# Designing a minibinder for a mycobacterial F420-dependent oxidoreductase

The target is an NADP oxidoreductase coenzyme F420-dependent family protein from Mycobacteriaceae.

Target sequence: MLFSVYWPRLPAVLSATGPIAGKIVIDTMNPLRVDEHFQHSHDLEFMARSSTTEKLQRELPDARVVKAFSTMPSQLLDIRLWHDTPTPPPVFLAGDDTAAKAVVATLARDAGFTALDTGHAAAARSIEQLGVLTHQVGKHNFGGEYQNLAPAILRAGPAVAIGAK

Starting binder: SARKTLEYMMKAADRLNELGKVLPEEEYVAAFLKMNDAIDTMSLKPDKKVMKELLILMKEYGVPNPDGEDGEFSLAAINADD

Co-folded model of the target and the binder:
Amino acid sequence: MLFSVYWPRLPAVLSATGPIAGKIVIDTMNPLRVDEHFQHSHDLEFMARSSTTEKLQRELPDARVVKAFSTMPSQLLDIRLWHDTPTPPPVFLAGDDTAAKAVVATLARDAGFTALDTGHAAAARSIEQLGVLTHQVGKHNFGGEYQNLAPAILRAGPAVAIGAK
Amino acid sequence: SARKTLEYMMKAADRLNELGKVLPEEEYVAAFLKMNDAIDTMSLKPDKKVMKELLILMKEYGVPNPDGEDGEFSLAAINADD
């Protein structure tokens, strides 16, 4: 299982290891760009047409790419911080390989988080936009601080078993 | 544990992203492959030897130890058990 590569270096990684066929590749990235003042922001033009997950899957057609762990800063992926919260934030999953998503979902659940499947690799666009929304919430409500924010889905009433298997 | 796997993986991912911006290509590729292999090995079979090798590698590349330098899974604690 491989976790996220620094995207500009992907050709060099592939040259050194050969094909990554059959490996699960966890895409933890968010599409960012750096302006002339070295400030990072979401690459909204790219995000309108694609996602890091879709691009990674195209570049690695034989890899089992799974979007995961991208809607929280790494410091919030510690379940102990969520002790006083009724439900920890979910890990949102996207990808075309159902078995690979199940493996990554198991990792998330065993770490103490919930896991929510959002569908095929194209659903990663929505997960990345949720990252933009979370950042905007920090900007407009919490003085620009988003390091303590994680998005969640609130469900009223009992679970509905639509497509659940 | 899966909690440790996730914490170590994400700290390593953050650091490898920063190293990818600055390291020469061959050094970045080596760091990426060694770190990924060490974390994958730890996730499958987290014994003392595997943990020691992972922690040495994390220190080499400047990856913060999620358990801290003084915790039960630090190089000092593991070496003291020998």
């Amino acid at each position: 299982m491989l976790f996220s590569v620094y995207w500009p270096r992907l050709p060099a990684v592939l040259s050194a290891t050969g094909p990554i066929a059959g490996k699960i590749v966890i895409d933890t990235m968010n599409p960012l760009r750096v302006d002339e003042h070295f400030q990072h922001s979401h690459d909204l033009e790219f995000m309108a047409r694609s996602s890091t997950t879709e691009k990674l899957q195209r570049e690695l057609p034989d890899a089992r790419v799974v979007k995961a762990f991208s809607t929280m800063p790494s410091q919030l992926l510690d379940i102990r911080l969520w002790h006083d919260t009724p439900t920890p934030p979910p890990v949102f999953l996207a990808g075309d390989d159902t078995a690979a998503k199940a493996v990554v979902a198991t990792l998330a659940r065993d770490a103490g988080f919930t896991a929510l499947d959002t569908g095929h690799a194209a659903a990663a666009r929505s997960i990345e936009q949720l990252g933009v929304l979370t950042h905007q919430v920090g900007k407009h409500n919490f003085g620009g601080e988003y390091q303590n924010l994680a998005p969640a889905i609130l469900r009223a009433g009992p679970a509905v078993a639509i497509g659940a298997k | 544990s899966a909690r440790k796997t996730l914490e170590y993986m994400m700290k390593a991912a953050d650091r490898l992203n920063e190293l990818g911006k600055v390291l020469p290509e061959e050094e970045y590729v080596a760091a990426f492959l060694k770190m990924n292999d060490a974390i994958d090995t730890m996730s499958l079979k987290p014994d003392k030897k595997v943990m020691k090798e992972l922690l040495i590698l994390m220190k080499e590349y400047g990856v913060p130890n999620p358990d801290g330098e003084d915790g039960e899974f630090s190089l000092a604690a593991i070496n003291a058990d020998d």

The structures here are computed, so read every effect on binding as a prediction rather than a measurement.

## The first and second helices

Round 1 changes the binder's aspartate 14 to glutamate and asparagine 17 to histidine, and predicted binding stays level. Both sit on the first helix. Glu14 still hydrogen-bonds to target Ser74, and His17 rests against target Tyr6 as Asn17 did. The new side chains do much the same jobs, and the starting design remains the running best.

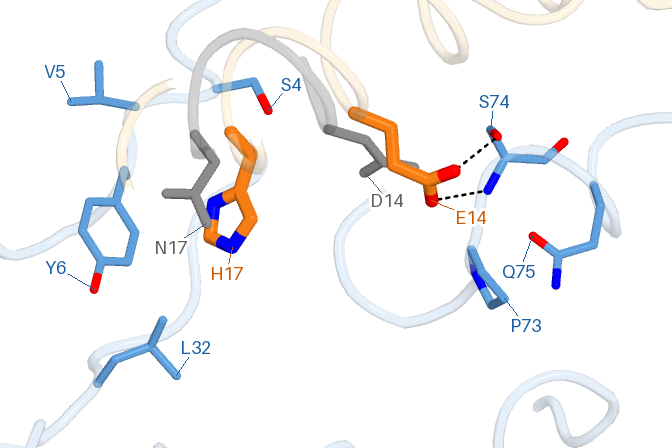
Aspartate 14 to glutamate and asparagine 17 to histidine, with old side chains gray, new ones orange, and target residues including Tyr6 and Ser74 blue. Dashes in these pictures mark polar contacts in a single prediction; the text counts only contacts that most of the models share.

Round 2 changes arginine 3 to asparagine and leucine 33 to phenylalanine, for a predicted gain. Arg3, early in the first helix, holds a positive charge near target Arg80, whereas neutral Asn3 only grazes target Asp110 and Ala111. On the second helix, Leu33 scarcely reaches target Ala16 and Thr17, but the larger Phe33 ring lies against both, along with target Met1 and Val13. Less repulsion and fuller coverage of a mostly hydrophobic patch are both plausible causes, and this round cannot separate them. Both changes enter the running best.

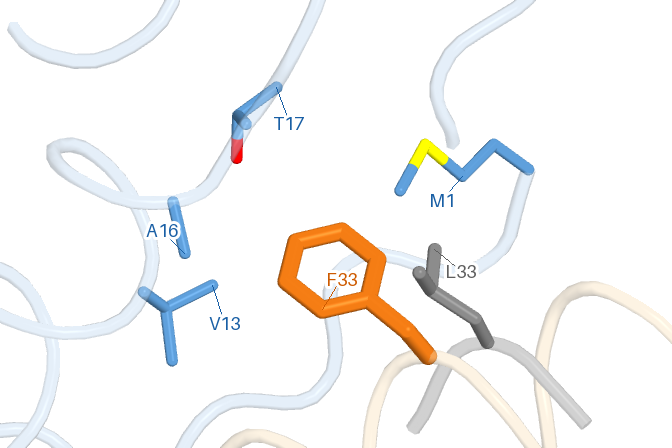
Leucine 33 to phenylalanine, with target Met1, Val13, Ala16 and Thr17.

In round 3, glutamate 7 to glutamine and asparagine 79 to glutamate make no clear difference to the prediction. Gln7 removes a negative charge beside target Asp78 and adds contact with target Leu77. Nearby, binder Asn3 forms hydrogen bonds to the target backbone at Leu77, Ile79 and Ala111, while binder Leu6 loses target Leu107. Binder position 79 is off the interface. The chemistry looks attractive, yet neither change is carried forward from this round.

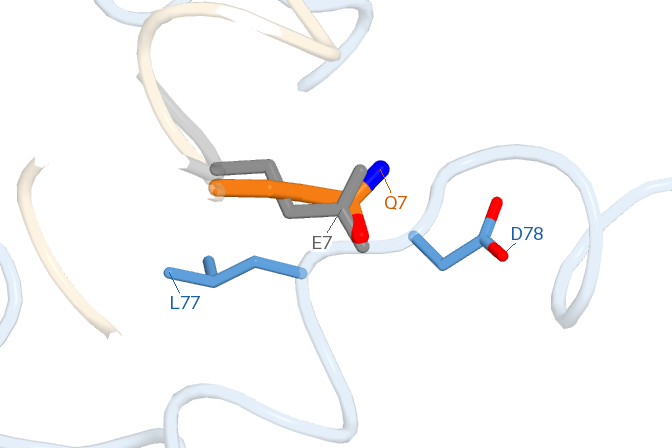
Glutamate 7 to glutamine, with target Leu77 and Asp78.

Round 4 pairs glutamate 7 to glutamine with alanine 76 to proline. Predicted binding again holds steady. Gln7 and Asn3 make the same contacts as in round 3, and Pro76, in the fourth helix, makes no lasting ones. Binder Leu6 again loses target Leu107, and binder Met9 and Asn36 stop packing against target Leu2. The round 2 design stays the running best.

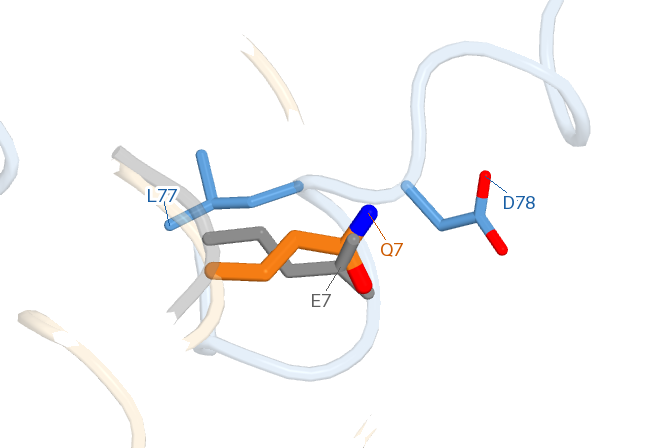
Glutamate 7 to glutamine, beside target Leu77 and Asp78.

## The second helix and its surroundings

Round 5 tries lysine 11 to glutamine and valine 29 to tryptophan, and the result is a large predicted loss. Position 11 only brushes target Ser74 and Gln75 with either residue. Trp29 keeps valine's contact with target Ala12 and extends to target Ala16, but its neighbours give ground: binder Glu25 loses target Ala12, and binder Phe33 loses target Met1 and Val13. The bulky indole probably crowds this patch, although it is not tested alone. Both changes are dropped.

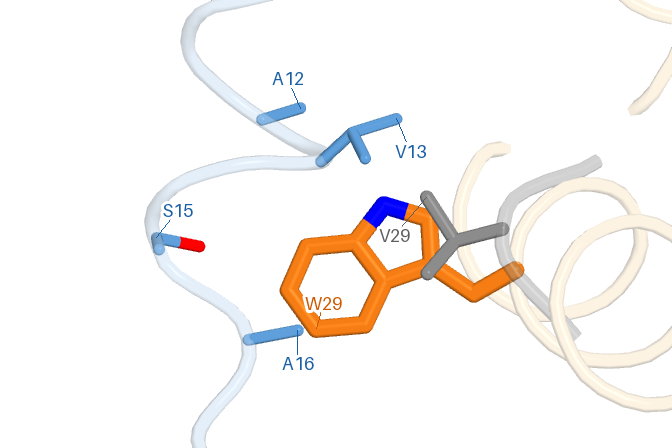
Valine 29 to tryptophan, with target Ala12, Val13, Ser15 and Ala16.

Tyrosine 28 to phenylalanine and phenylalanine 33 to tyrosine, in round 6, bring neither a predicted gain nor a loss. Without the hydroxyl, Phe28 cannot hydrogen-bond to the backbone of target Tyr6, though it stays against target Arg9 and Val13. Tyr33 gives up target Met1, Ala16 and Thr17, but reaches target Leu2 and hydrogen-bonds to the backbone of target Val13. Either ring may serve at each site, or the effects may cancel. The running best is unchanged.

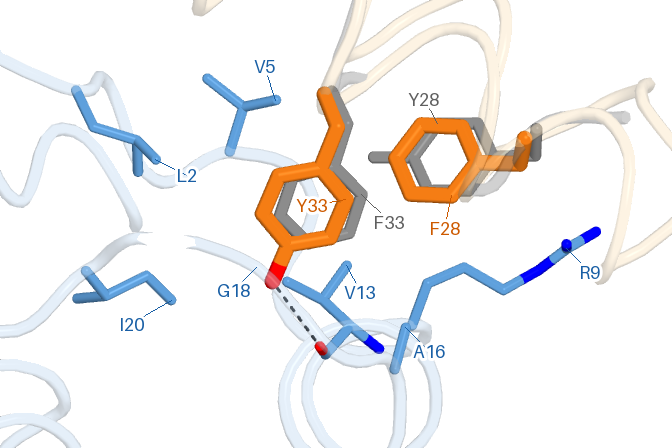
Tyrosine 28 to phenylalanine and phenylalanine 33 to tyrosine, with target residues including Leu2, Arg9 and Val13.

Round 7 changes proline 66 to methionine and glutamate 72 to leucine, with no real shift in predicted binding. The original loop residues skim target Gln75 and Arg80, respectively, and neither replacement settles against the target. Hydrophobic side chains generally need a surface to bury against, and these are not kept.

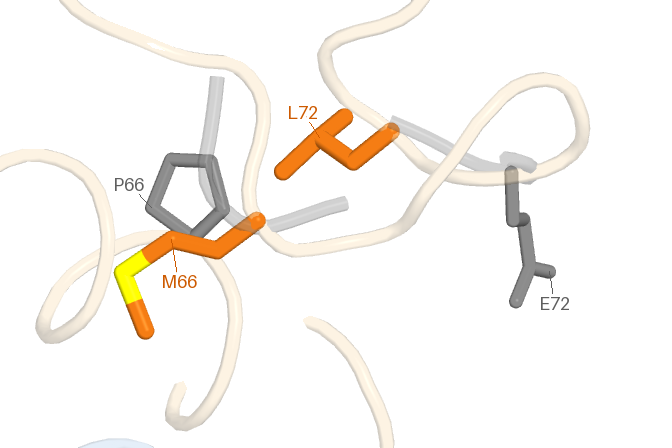
Proline 66 to methionine and glutamate 72 to leucine, with the old binder overlaid on the new pose and no target residue close enough to draw.

For round 8, the changes are phenylalanine 32 to histidine and aspartate 40 to glutamate. The prediction is about even. Phe32 touches target Met1, Phe3, Val5 and Val13, of which the more polar His32 retains only Val13. Glu40 preserves the salt bridge to target Lys23 but loses the hydrogen bond to the backbone of target Met1. The contacts do not explain why this thinner interface costs so little, and the running best stands.

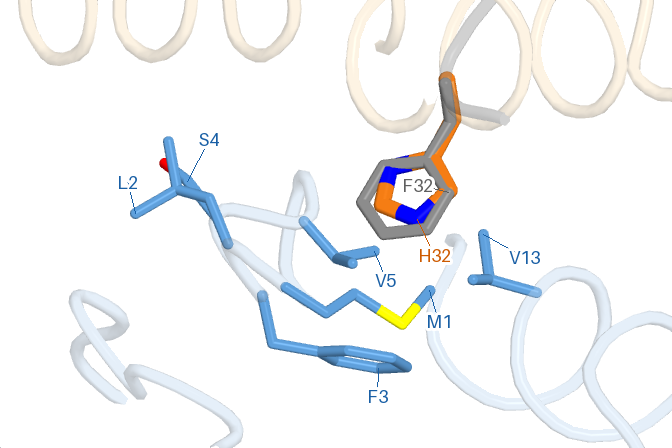
Phenylalanine 32 to histidine, with target Met1 through Val5 and Val13.

## Along the first helix

Round 9 changes asparagine 3 to glutamine and phenylalanine 33 to valine, giving a predicted loss. Gln3 reaches target Ile79, and binder Leu6 trades target Leu107 for target Phe113. Short, branched Val33 holds none of the ring's contacts. Leucine also hardly reaches this patch, while tyrosine does, so losing the ring is the likelier cause, though Gln3 may contribute. Asn3 and Phe33 stay.

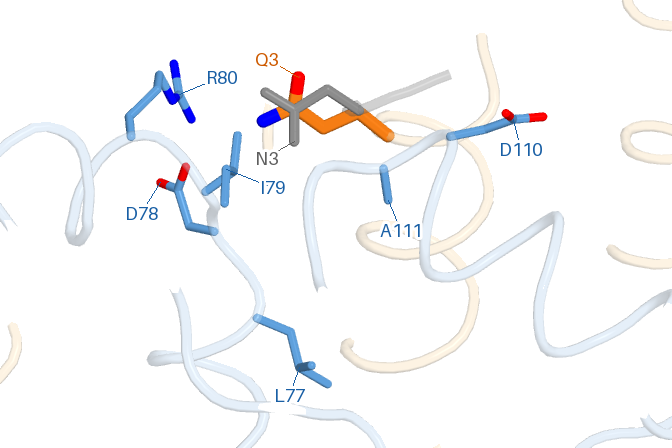
Asparagine 3 to glutamine, with target Leu77 through Arg80, Asp110 and Ala111.

With aspartate 14 to glutamine and proline 66 to lysine, round 10 leaves predicted binding where it was. Gln14 still hydrogen-bonds to target Ser74, though no longer to its backbone, and Lys66 finds no stable partner on the target. The binder shifts its pose, bringing its Val29 against target Val13 while its Asn17 loses a hydrogen bond to target Ser4. Neither change is adopted.

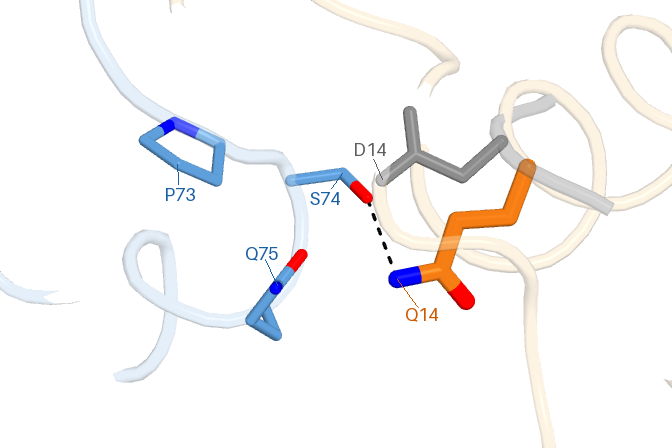
Aspartate 14 to glutamine, with target Pro73, Ser74 and Gln75.

Round 11 combines glutamate 7 to glutamine with aspartate 47 to methionine, and a large predicted gain follows. Gln7 lies against target Leu77 and Asp78 without glutamate's like charge, and binder Asn3 hydrogen-bonds to the target backbone at Leu77, Ile79 and Ala111. Some packing is lost, including that of binder Phe33 with target Val13. Position 47, on the binder's third helix, has no lasting target contact before or after.

The same arrangement around Gln7 appears in rounds 3 and 4 without a predicted gain, so these contacts alone do not explain the result. Met47 might act through the binder's own fold, but it is never tried alone. The credit belongs to the pair, and both join the running best.

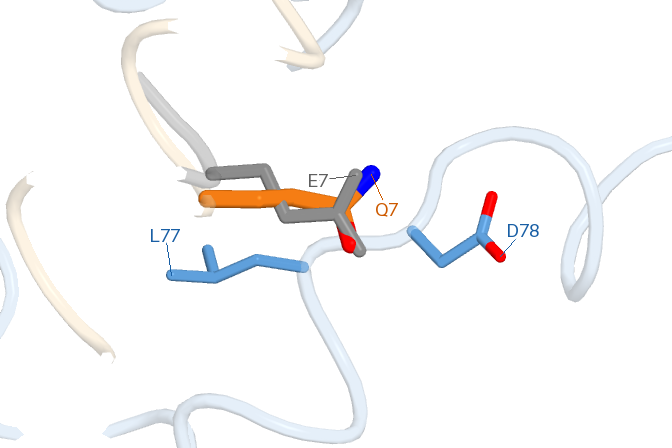
Glutamate 7 to glutamine, shown against target Leu77 and Asp78.

## The rim and outer surfaces

Round 12 changes arginine 15 to lysine and isoleucine 56 to arginine, and the prediction hardly moves. Neither position engages the target in either form. Binder Asn17 picks up a hydrogen bond to the backbone of target Ser4, but the round 11 design remains the running best.

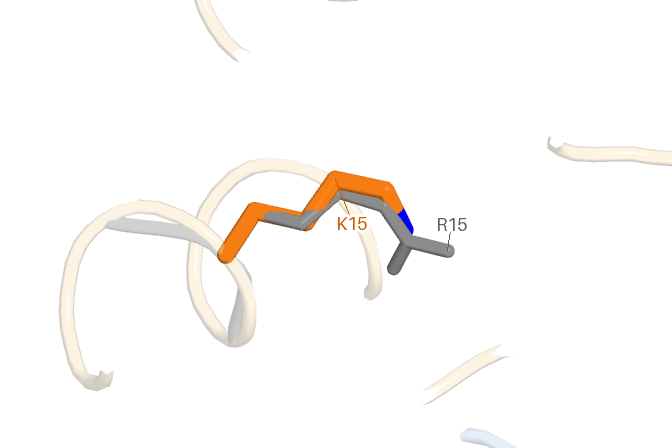
Arginine 15 to lysine, with no target residue near enough to show.

In round 13, aspartate 37 to glutamate and aspartate 81 to alanine produce a predicted tie. These sites, on the second and fourth helices, stay clear of the target, and the other contacts are undisturbed. Both changes are set aside.

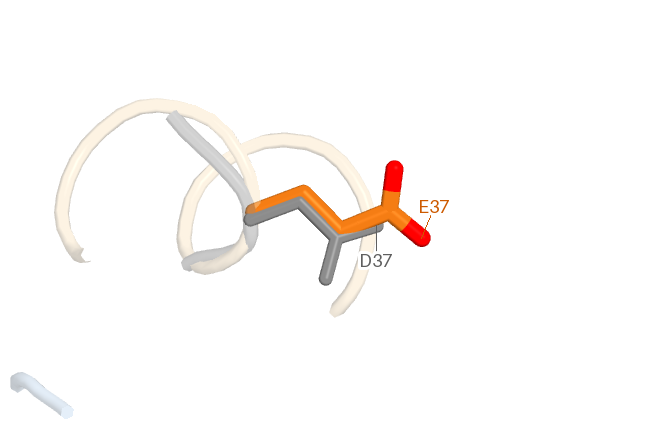
Aspartate 37 to glutamate, with no target residue in drawing range.

Threonine 5 to isoleucine and alanine 12 to methionine follow in round 14, with predicted binding essentially unchanged. Although both lie on the first helix, neither the old nor the new side chains hold onto the target. Elsewhere, binder Asn17 and Asp40 lose hydrogen bonds to the target backbone, and binder Met42 leaves target Leu107, at no evident cost. The running best carries on as before.

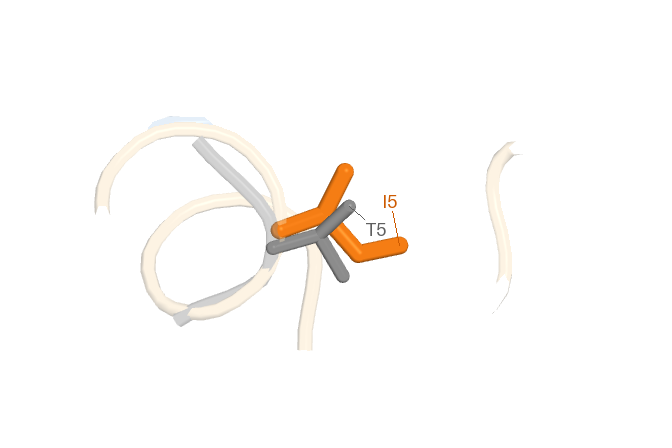
Threonine 5 to isoleucine, with no target residue close enough to appear.

Round 15 tests tyrosine 61 to arginine and asparagine 79 to glutamate. No predicted gain or loss emerges. The new charges sit on the third and fourth helices, out of steady contact with the target like the residues they replace, and are not retained.

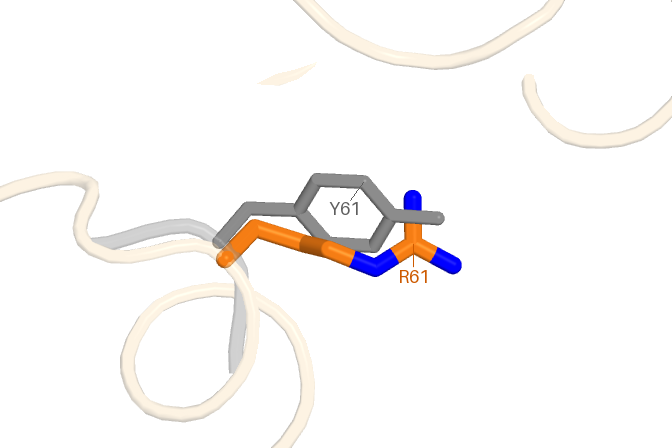
Tyrosine 61 to arginine, with the target too distant to draw.

Round 16 makes the changes arginine 15 to lysine and lysine 59 to glutamate, and comes out level in the prediction. Both sites remain off the interface. Binder Lys11 gains a hydrogen bond to target Ser74 while binder Asp40 loses its salt bridge to target Lys23, possibly an even trade. The running best holds.

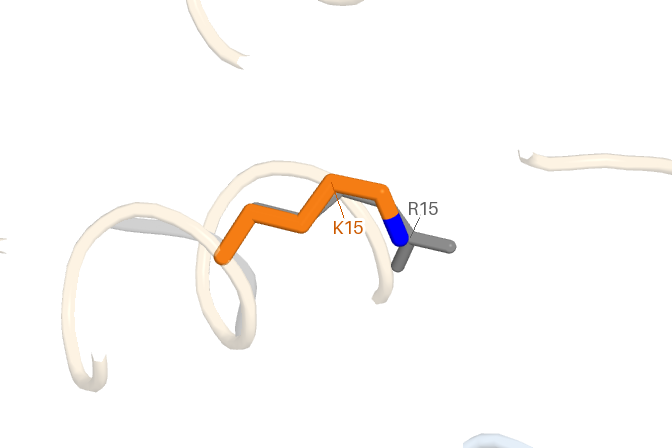
Arginine 15 to lysine, without any nearby target residue to display.

In round 17, glutamate 69 to proline and glutamate 72 to proline have little predicted effect. Loop position 69 has no stable target contact either way. In the running best, Glu72 forms a salt bridge with target Arg80 but also sits near target Asp78. Proline removes the attraction and the repulsion together, which may explain the tie, and the pair is not kept.

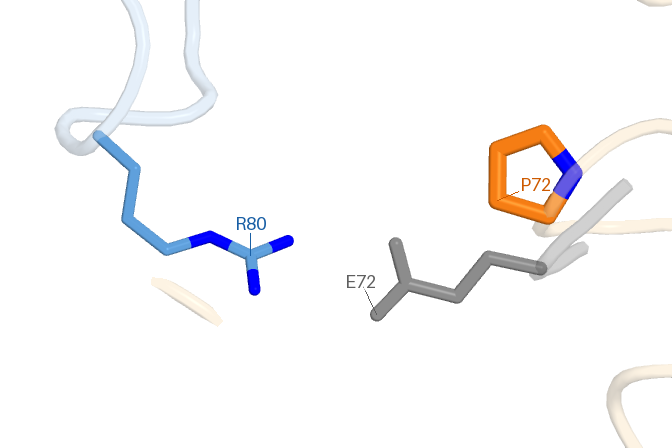
Glutamate 72 to proline, with target Arg80.

## The interface as a whole

The best design overall comes from round 11 and shows a large predicted gain over the start. It carries arginine 3 to asparagine, glutamate 7 to glutamine, leucine 33 to phenylalanine and aspartate 47 to methionine.

Final binder: SANKTLQYMMKAADRLNELGKVLPEEEYVAAFFKMNDAIDTMSLKPMKKVMKELLILMKEYGVPNPDGEDGEFSLAAINADD

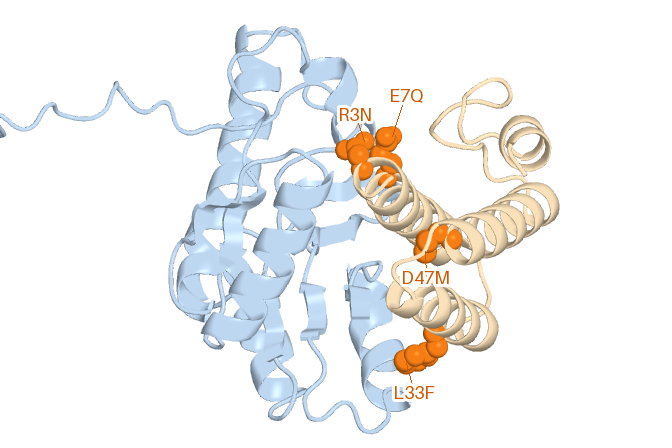
The final complex, with the target pale blue, the binder pale orange and side chains that differ from the start as orange spheres.

The predictions favor an interface carried by the binder's first two helices. On the first, hydrophobic Leu6 and Met10 cover target Phe69 and Leu77. Neutral amides at positions 3 and 7 suit the target's stretch from Leu77 to Arg80, which offers backbone hydrogen bonds among charges of both signs, though Gln7 brings a predicted gain only alongside Met47. Position 14 keeps a hydrogen bond to target Ser74 as aspartate, glutamate or glutamine.

On the second helix, the predictions favor aromatic rings at 28, 32 and 33 around a compact Val29, covering the patch around target Val13, with an acidic residue at 40 facing target Lys23. They argue against great bulk at 29, a small side chain at 33 and a positive charge at 3, though each warning rests on paired changes.